# Fitting a nanobody to the helical face of a YafQ family toxin

This site asks a binder to cover hydrophobic side chains while accommodating the positive charges among them. Its helices mix leucine and valine with lysine and arginine, and a neighbouring strand and loop add polar groups that need partners if buried. The target is a bacterial YafQ family toxin from a type II toxin-antitoxin system, and the binder is a 116-residue nanobody.

Target sequence: MKYALAQTSQFKRELKRAVRRGCDLAAIRDVVHQLADGIPLPPRHRDHALTGNFAGFRECHVTPDWLLVYLIDGKHRKNPTLSRIFKKVSSQT

Starting nanobody: EVQLVESGGGQVETGGSLRLSCQASGSVSSIDIMAWFRQRPGKEREFVATIIIDDGHATYGSSVKGRFTISRDNAKSTVYLQMNSLKPEDTAVYYCYAYASYGESWGQGTQVTVSS

All structures and outcomes here are computed, not measured. Numbering is sequential along each chain and follows no antibody scheme. Each trial modifies the current lead, initially the starting nanobody, within its binding loops, CDR1 to CDR3.

## Trial 1: D to N at position 54

Binder D54 in CDR2 forms a salt bridge with target K16. In the predictions, replacing its acid with an amide appears to compromise binding. No reliable pose emerges, but since asparagine keeps the shape, the lost charge is the likely cause. D54 stays.

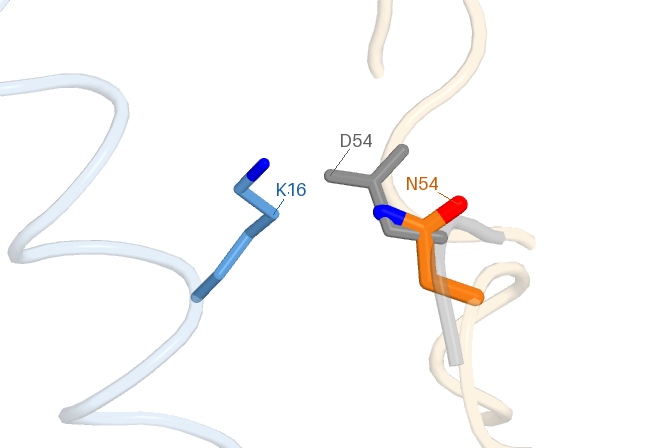
D to N at position 54 beside target K16, with the old side chain gray, the new one orange and target residues blue. These views use one predicted model apiece and draw its polar contacts as dashes; the description keeps to bonds found in a majority of the models.

## Trial 2: Y to W at position 97

Binder Y97 in CDR3 rests against target L25 and R29. In silico, the tryptophan variant's affinity improves over the current lead. W97 keeps both partners, perhaps covering them more fully. Binder F47 also reaches target L25, and binder I52 takes over target V19 from binder I33 and T50. W97 is carried forward.

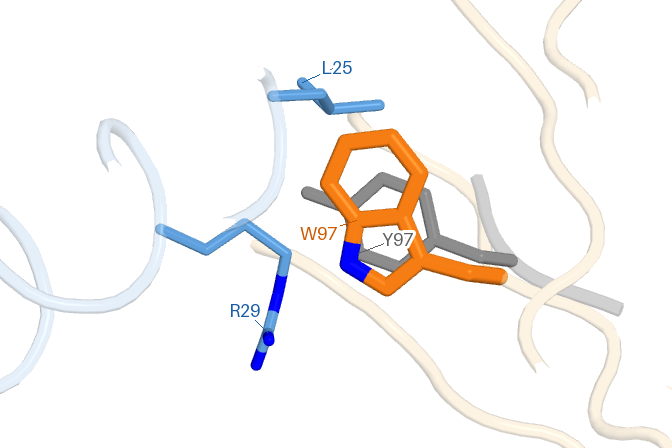
Y to W at position 97, with target L25 and R29.

## Trial 3: I to Q at position 52, E to L at position 104

Binder I52 in CDR2 lies against target K16, V19 and R20, while binder E104 in CDR3 pairs with target R29. As a result of these replacements, predicted affinity falls sharply, and both are dropped. The pose is uncertain, and lost hydrophobic packing, the lost salt bridge or both could be responsible.

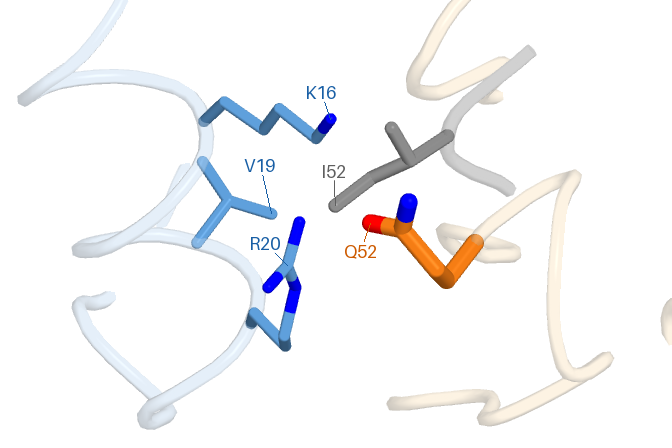
I to Q at position 52, with target K16, V19 and R20.

## Trial 4: I to V at position 52, Y to V at position 99, Y to K at position 102

Two CDR3 tyrosines change alongside binder I52. Y99 hydrogen-bonds to target Q7 and touches target L15, and Y102 contacts target A4 and L5. What this variant does to predicted binding is reduce it greatly, so the current lead stands. Lost packing surface is a plausible cause, but no dependable pose confirms it.

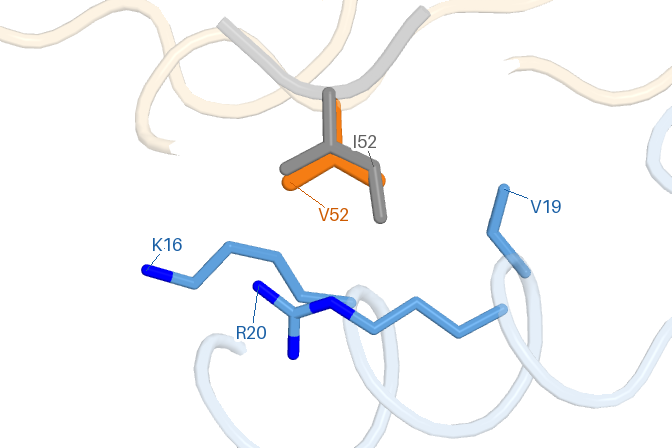
I to V at position 52, with target K16, V19 and R20.

## Trial 5: A to G at position 35, I to M at position 52, Y to F at position 102

Binder A35 in CDR1 grazes target L25, while binder I52 and Y102 meet the target's helix and strand region, respectively. By computation, these replacements appear to compromise binding severely, and none is kept. Each is chemically modest, and with the pose unresolved, the contacts offer no explanation.

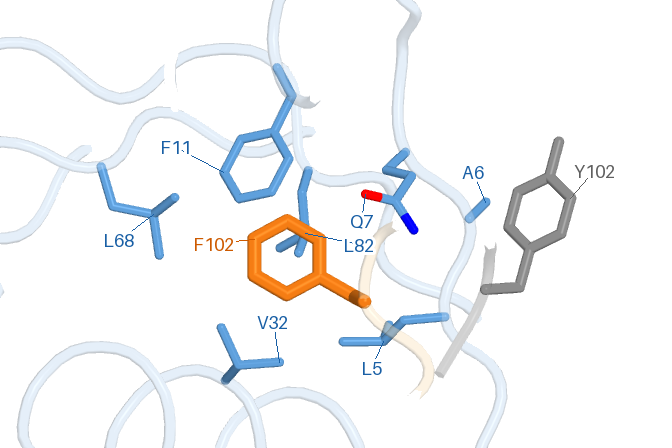
Y to F at position 102, overlaid on the earlier pose, with target residues including L5, Q7 and F11.

## Trial 6: I to Y at position 52

Here binder I52, which contacts target K16, V19 and R20, changes alone. In silico, the variant's affinity declines steeply relative to the current lead, so I52 stays. There is no trustworthy pose, but the space against this helix may suit a compact aliphatic group better than a long ring.

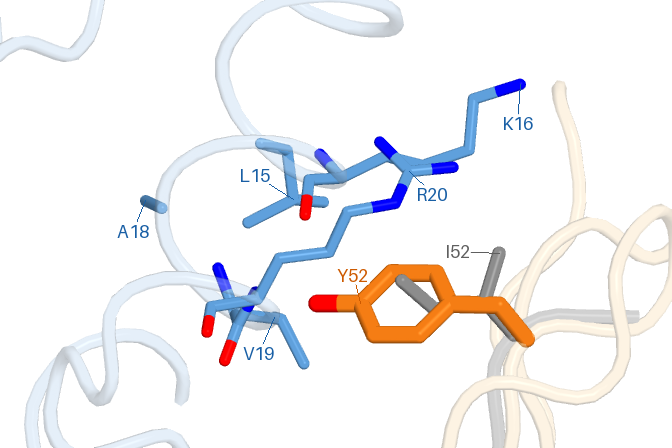
I to Y at position 52, overlaid on the earlier pose, with target residues including K16, V19 and R20.

## Trial 7: I to W at position 52, S to E at position 101, E to S at position 104

Binder I52 sits on the helix, binder S101 in CDR3 makes a backbone hydrogen bond to target Q7, and binder E104 pairs with target R29. With these replacements, predicted affinity decreases greatly, and all are discarded. No clear pose forms. Crowding at position 52 would fit the previous trial, but that replacement is not isolated here.

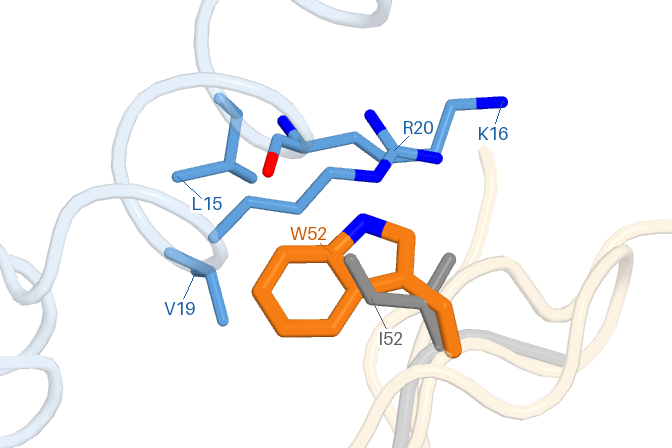
I to W at position 52, overlaid on the earlier pose, with target L15, K16, V19 and R20.

## Trial 8: Y to W at position 99

Binder Y99 lies against target Q7 and L15, hydrogen-bonding to the former. What tryptophan does to predicted binding is improve it greatly. W99 preserves those interactions and adds target L5 and L82. Its larger ring system probably fills more of a hydrophobic recess while still offering a hydrogen-bond donor. W99 joins the current lead.

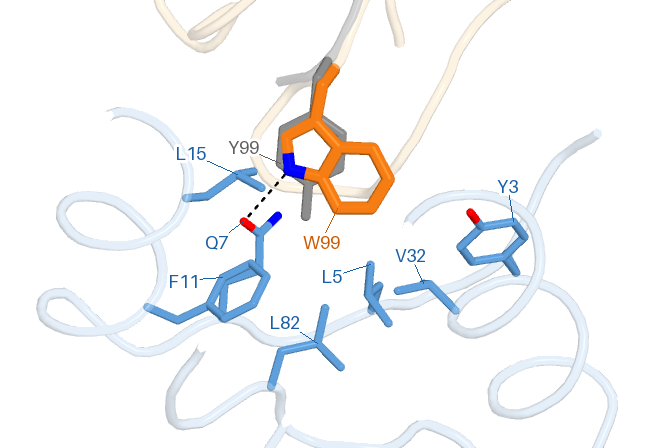
Y to W at position 99, with target residues including L5, Q7, L15 and L82.

## Trial 9: S to E at position 101, E to V at position 104

Binder S101 now hydrogen-bonds to target K12 as well as Q7, and binder E104 retains its salt bridge to target R29. In the predictions, the two replacements appear to boost binding, and both are carried forward.

Binder E101 forms a salt bridge with target K12. Binder V104 contacts target Y3 and L5 and bonds backbone to backbone with that tyrosine, consistent with valine's preference for strands. Binder W99 gains target F11 and I28, and binder W106 bonds to the backbone of target M1. Either replacement could account for the gain.

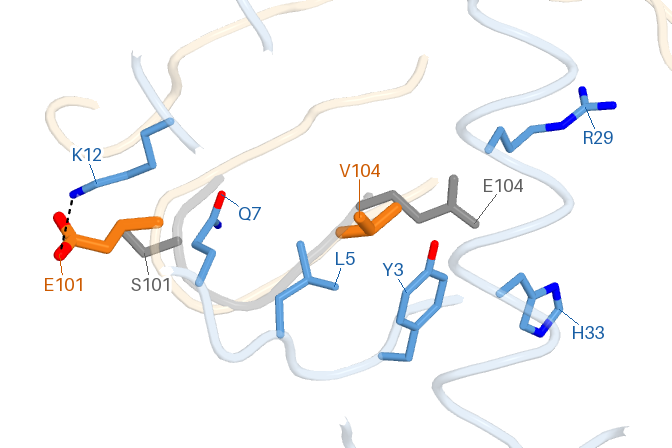
E to V at position 104 and S to E at position 101, with target residues including Y3, L5, K12 and R29.

## Trial 10: D to N at position 55, A to V at position 100, Y to L at position 102

Binder D55 in CDR2 pairs with target R20, while binder A100 and Y102 make backbone hydrogen bonds to target Q7 and L5, respectively. In silico, affinity declines sharply, and the current lead stands. Without a credible pose, lost charge and a disturbed CDR3 backbone both remain possible causes.

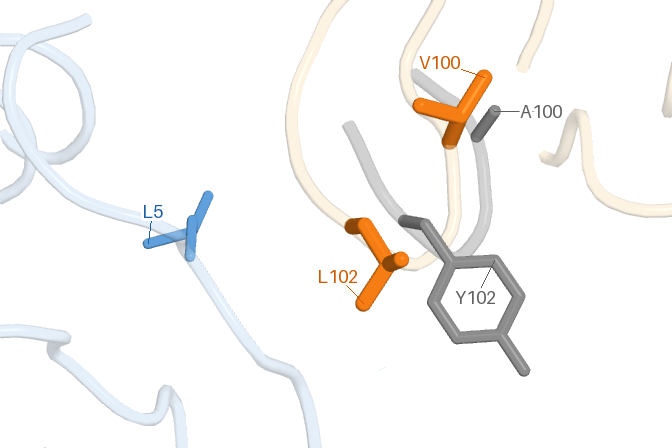
Y to L at position 102 and A to V at position 100, with target L5.

## Trial 11: W to Y at position 97

Binder W97 covers target L25 and R29. With tyrosine restored, predicted affinity holds, and the current lead keeps W97. Y97 trades target L25 for packing and a hydrogen bond with target H33, while binder W99 picks up that leucine. This compensation may explain why tryptophan's earlier advantage disappears in these new surroundings.

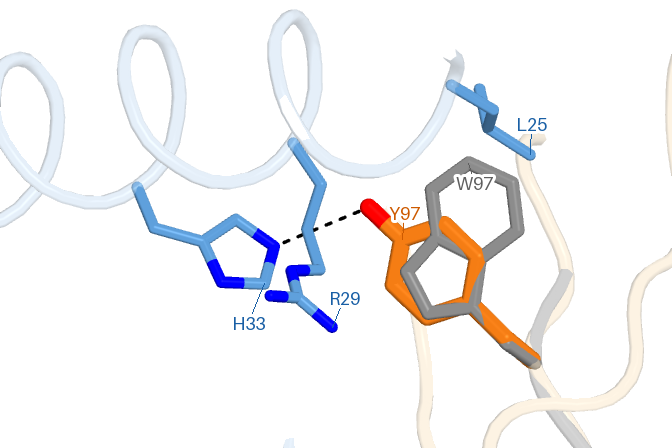
W to Y at position 97, with target L25, R29 and H33.

## Trial 12: D to L at position 32, W to Y at position 97, E to S at position 101

Binder D32 in CDR1 touches target K16, binder W97 covers target L25 and R29, and binder E101 pairs with target K12. What this combination does to predicted binding is improve it, and all three replacements are kept.

Binder L32 lies against target K12, plausibly along its hydrocarbon stem. Binder Y97 again bonds to target H33, and binder S101 gives up the salt bridge but keeps the backbone bond to target Q7. Restoring Y97 alone is neutral, so the gain probably involves the other replacements, whose effects cannot be separated.

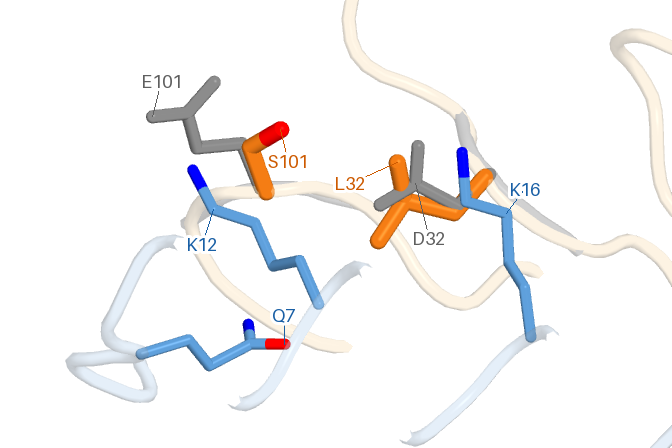
E to S at position 101 and D to L at position 32, with target Q7, K12 and K16.

## Trial 13: T to I at position 59

Binder T59 in CDR2 only brushes target V19. By computation, isoleucine appears to be neutral, so T59 stays. I59 makes fuller contact with that valine, but the contact may be too peripheral to matter.

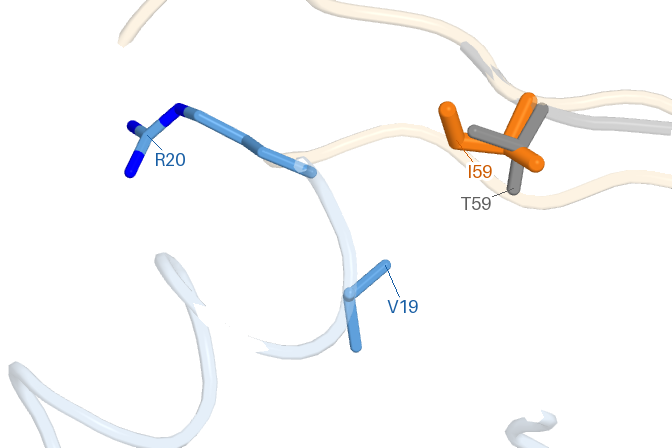
T to I at position 59, with target V19 and R20.

## Trial 14: S to N at position 101

Binder S101 makes a backbone hydrogen bond to target Q7. In silico, the asparagine variant's affinity is on par with the current lead, which stands. N101 keeps that bond and adds one to target K12, perhaps merely replacing a bond to water.

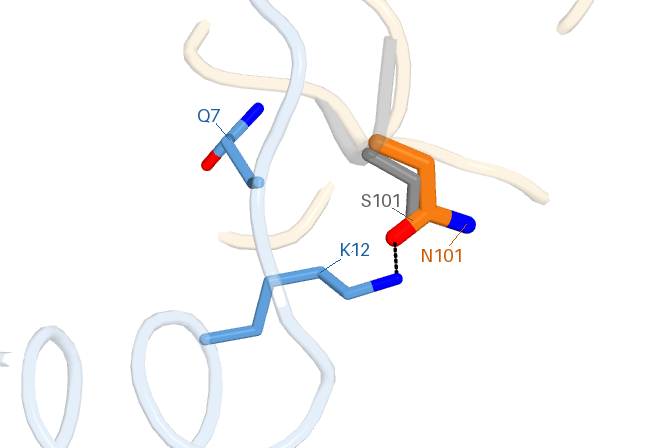
S to N at position 101, with target Q7 and K12.

## Trial 15: Y to T at position 97

Binder Y97 contacts target R29 and hydrogen-bonds to target H33. As a result of the replacement, predicted affinity decreases greatly, so Y97 stays. T97 makes no lasting target contact, and binder F37 and F47 lose target L25. Threonine has a hydroxyl too, but probably lacks the reach.

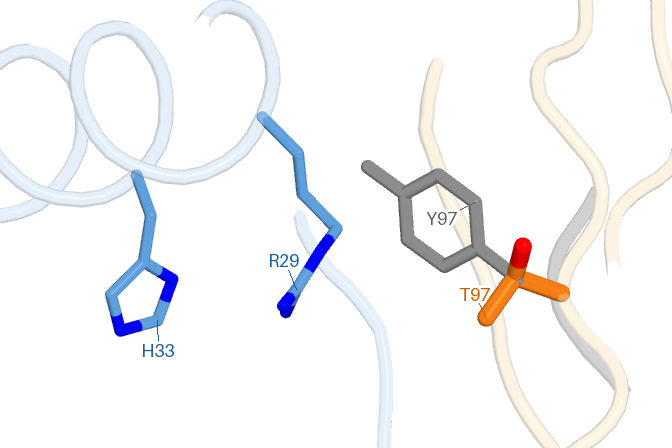
Y to T at position 97, with target R29 and H33.

## Trial 16: T to P at position 59

Binder T59 sits just within reach of target V19. What proline does to predicted binding is essentially nothing, and it is not adopted. P59 also only skims that valine, again suggesting a marginal position.

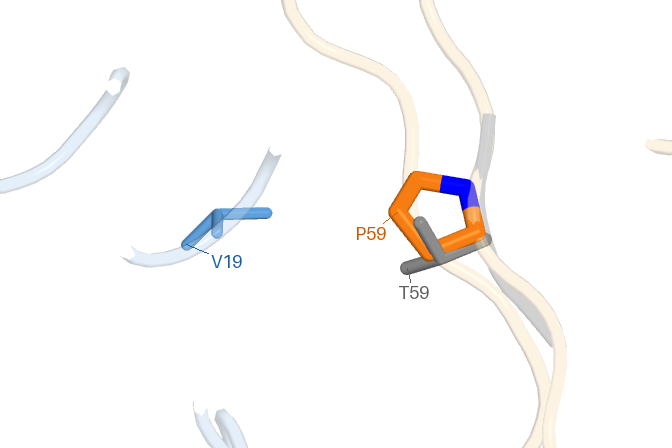
T to P at position 59, with target V19.

## Trial 17: G to K at position 103

Binder G103 in CDR3 lightly touches target Y3, A4, L5 and Q7. In the predictions, lysine appears to compromise binding severely, so G103 stays. K103 makes only glancing contacts, and binder V104 loses a backbone bond to target K2. Glycine's small size or flexibility may let the loop follow the target strand.

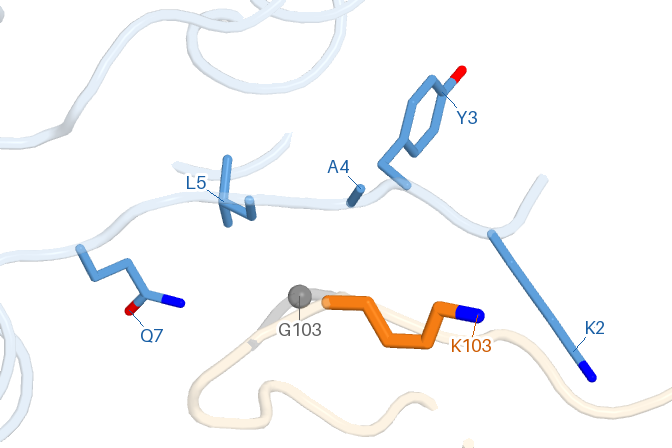
G to K at position 103, with target K2, Y3, A4, L5 and Q7.

## Trial 18: Y to H at position 97

Binder Y97 spans target R29 and H33. In silico, the histidine variant's affinity declines steeply, and Y97 is retained. H97 merely grazes target L25 and R29, and binder V104 loses contacts with target K2 and L5. A smaller, more polar ring seems unable to fill the space that tyrosine or tryptophan occupies.

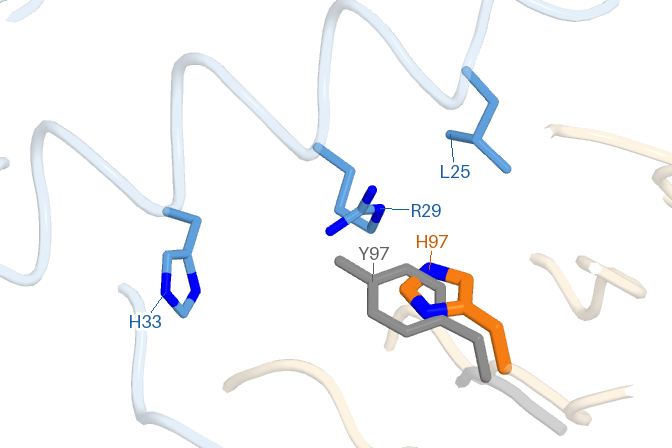
Y to H at position 97, with target L25, R29 and H33.

## What this target wants from a binder

The best design comes from trial 12 and is predicted to bind far better than the start, with a confidently modelled interface. Its net replacements are D to L at position 32, Y to W at position 99 and E to V at position 104.

Final nanobody: EVQLVESGGGQVETGGSLRLSCQASGSVSSILIMAWFRQRPGKEREFVATIIIDDGHATYGSSVKGRFTISRDNAKSTVYLQMNSLKPEDTAVYYCYAWASYGVSWGQGTQVTVSS

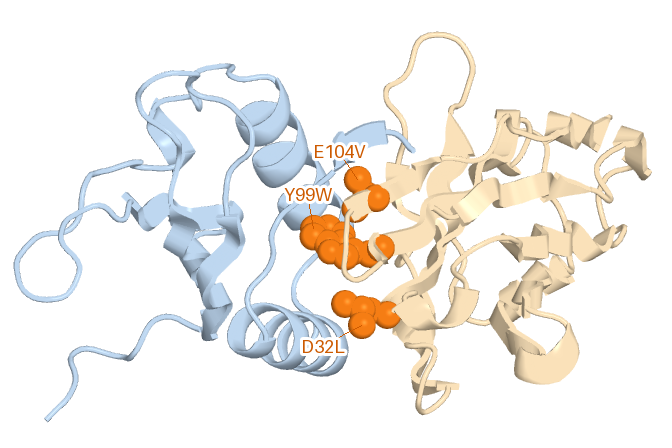
The final complex, with the target pale blue, the binder pale orange and side chains that differ from the start as orange spheres.

The predictions favor large aromatics in CDR3: tryptophan at binder position 99, against target F11, L15, L25, I28 and V32, and tyrosine or tryptophan at binder position 97, beside target R29. The rest of this loop bonds through its backbone to the target's N-terminal segment, with glycine preferred to lysine at position 103. Binder V104 and L32 add hydrophobic contacts, although each is supported only in combination.

In CDR2, the predictions favor keeping I52 against the helix, with acidic D54 and D55 facing target K16 and R20. The evidence for D55 is less direct. Binder positions 59 and 101 tolerate some variety.

The predictions argue against smaller residues at binder position 97, tyrosine at 52, lysine at 103 and loss of charge at 54. Every other replacement tried at position 52 also belongs to a variant that fares much worse, so isoleucine is the best-supported choice there.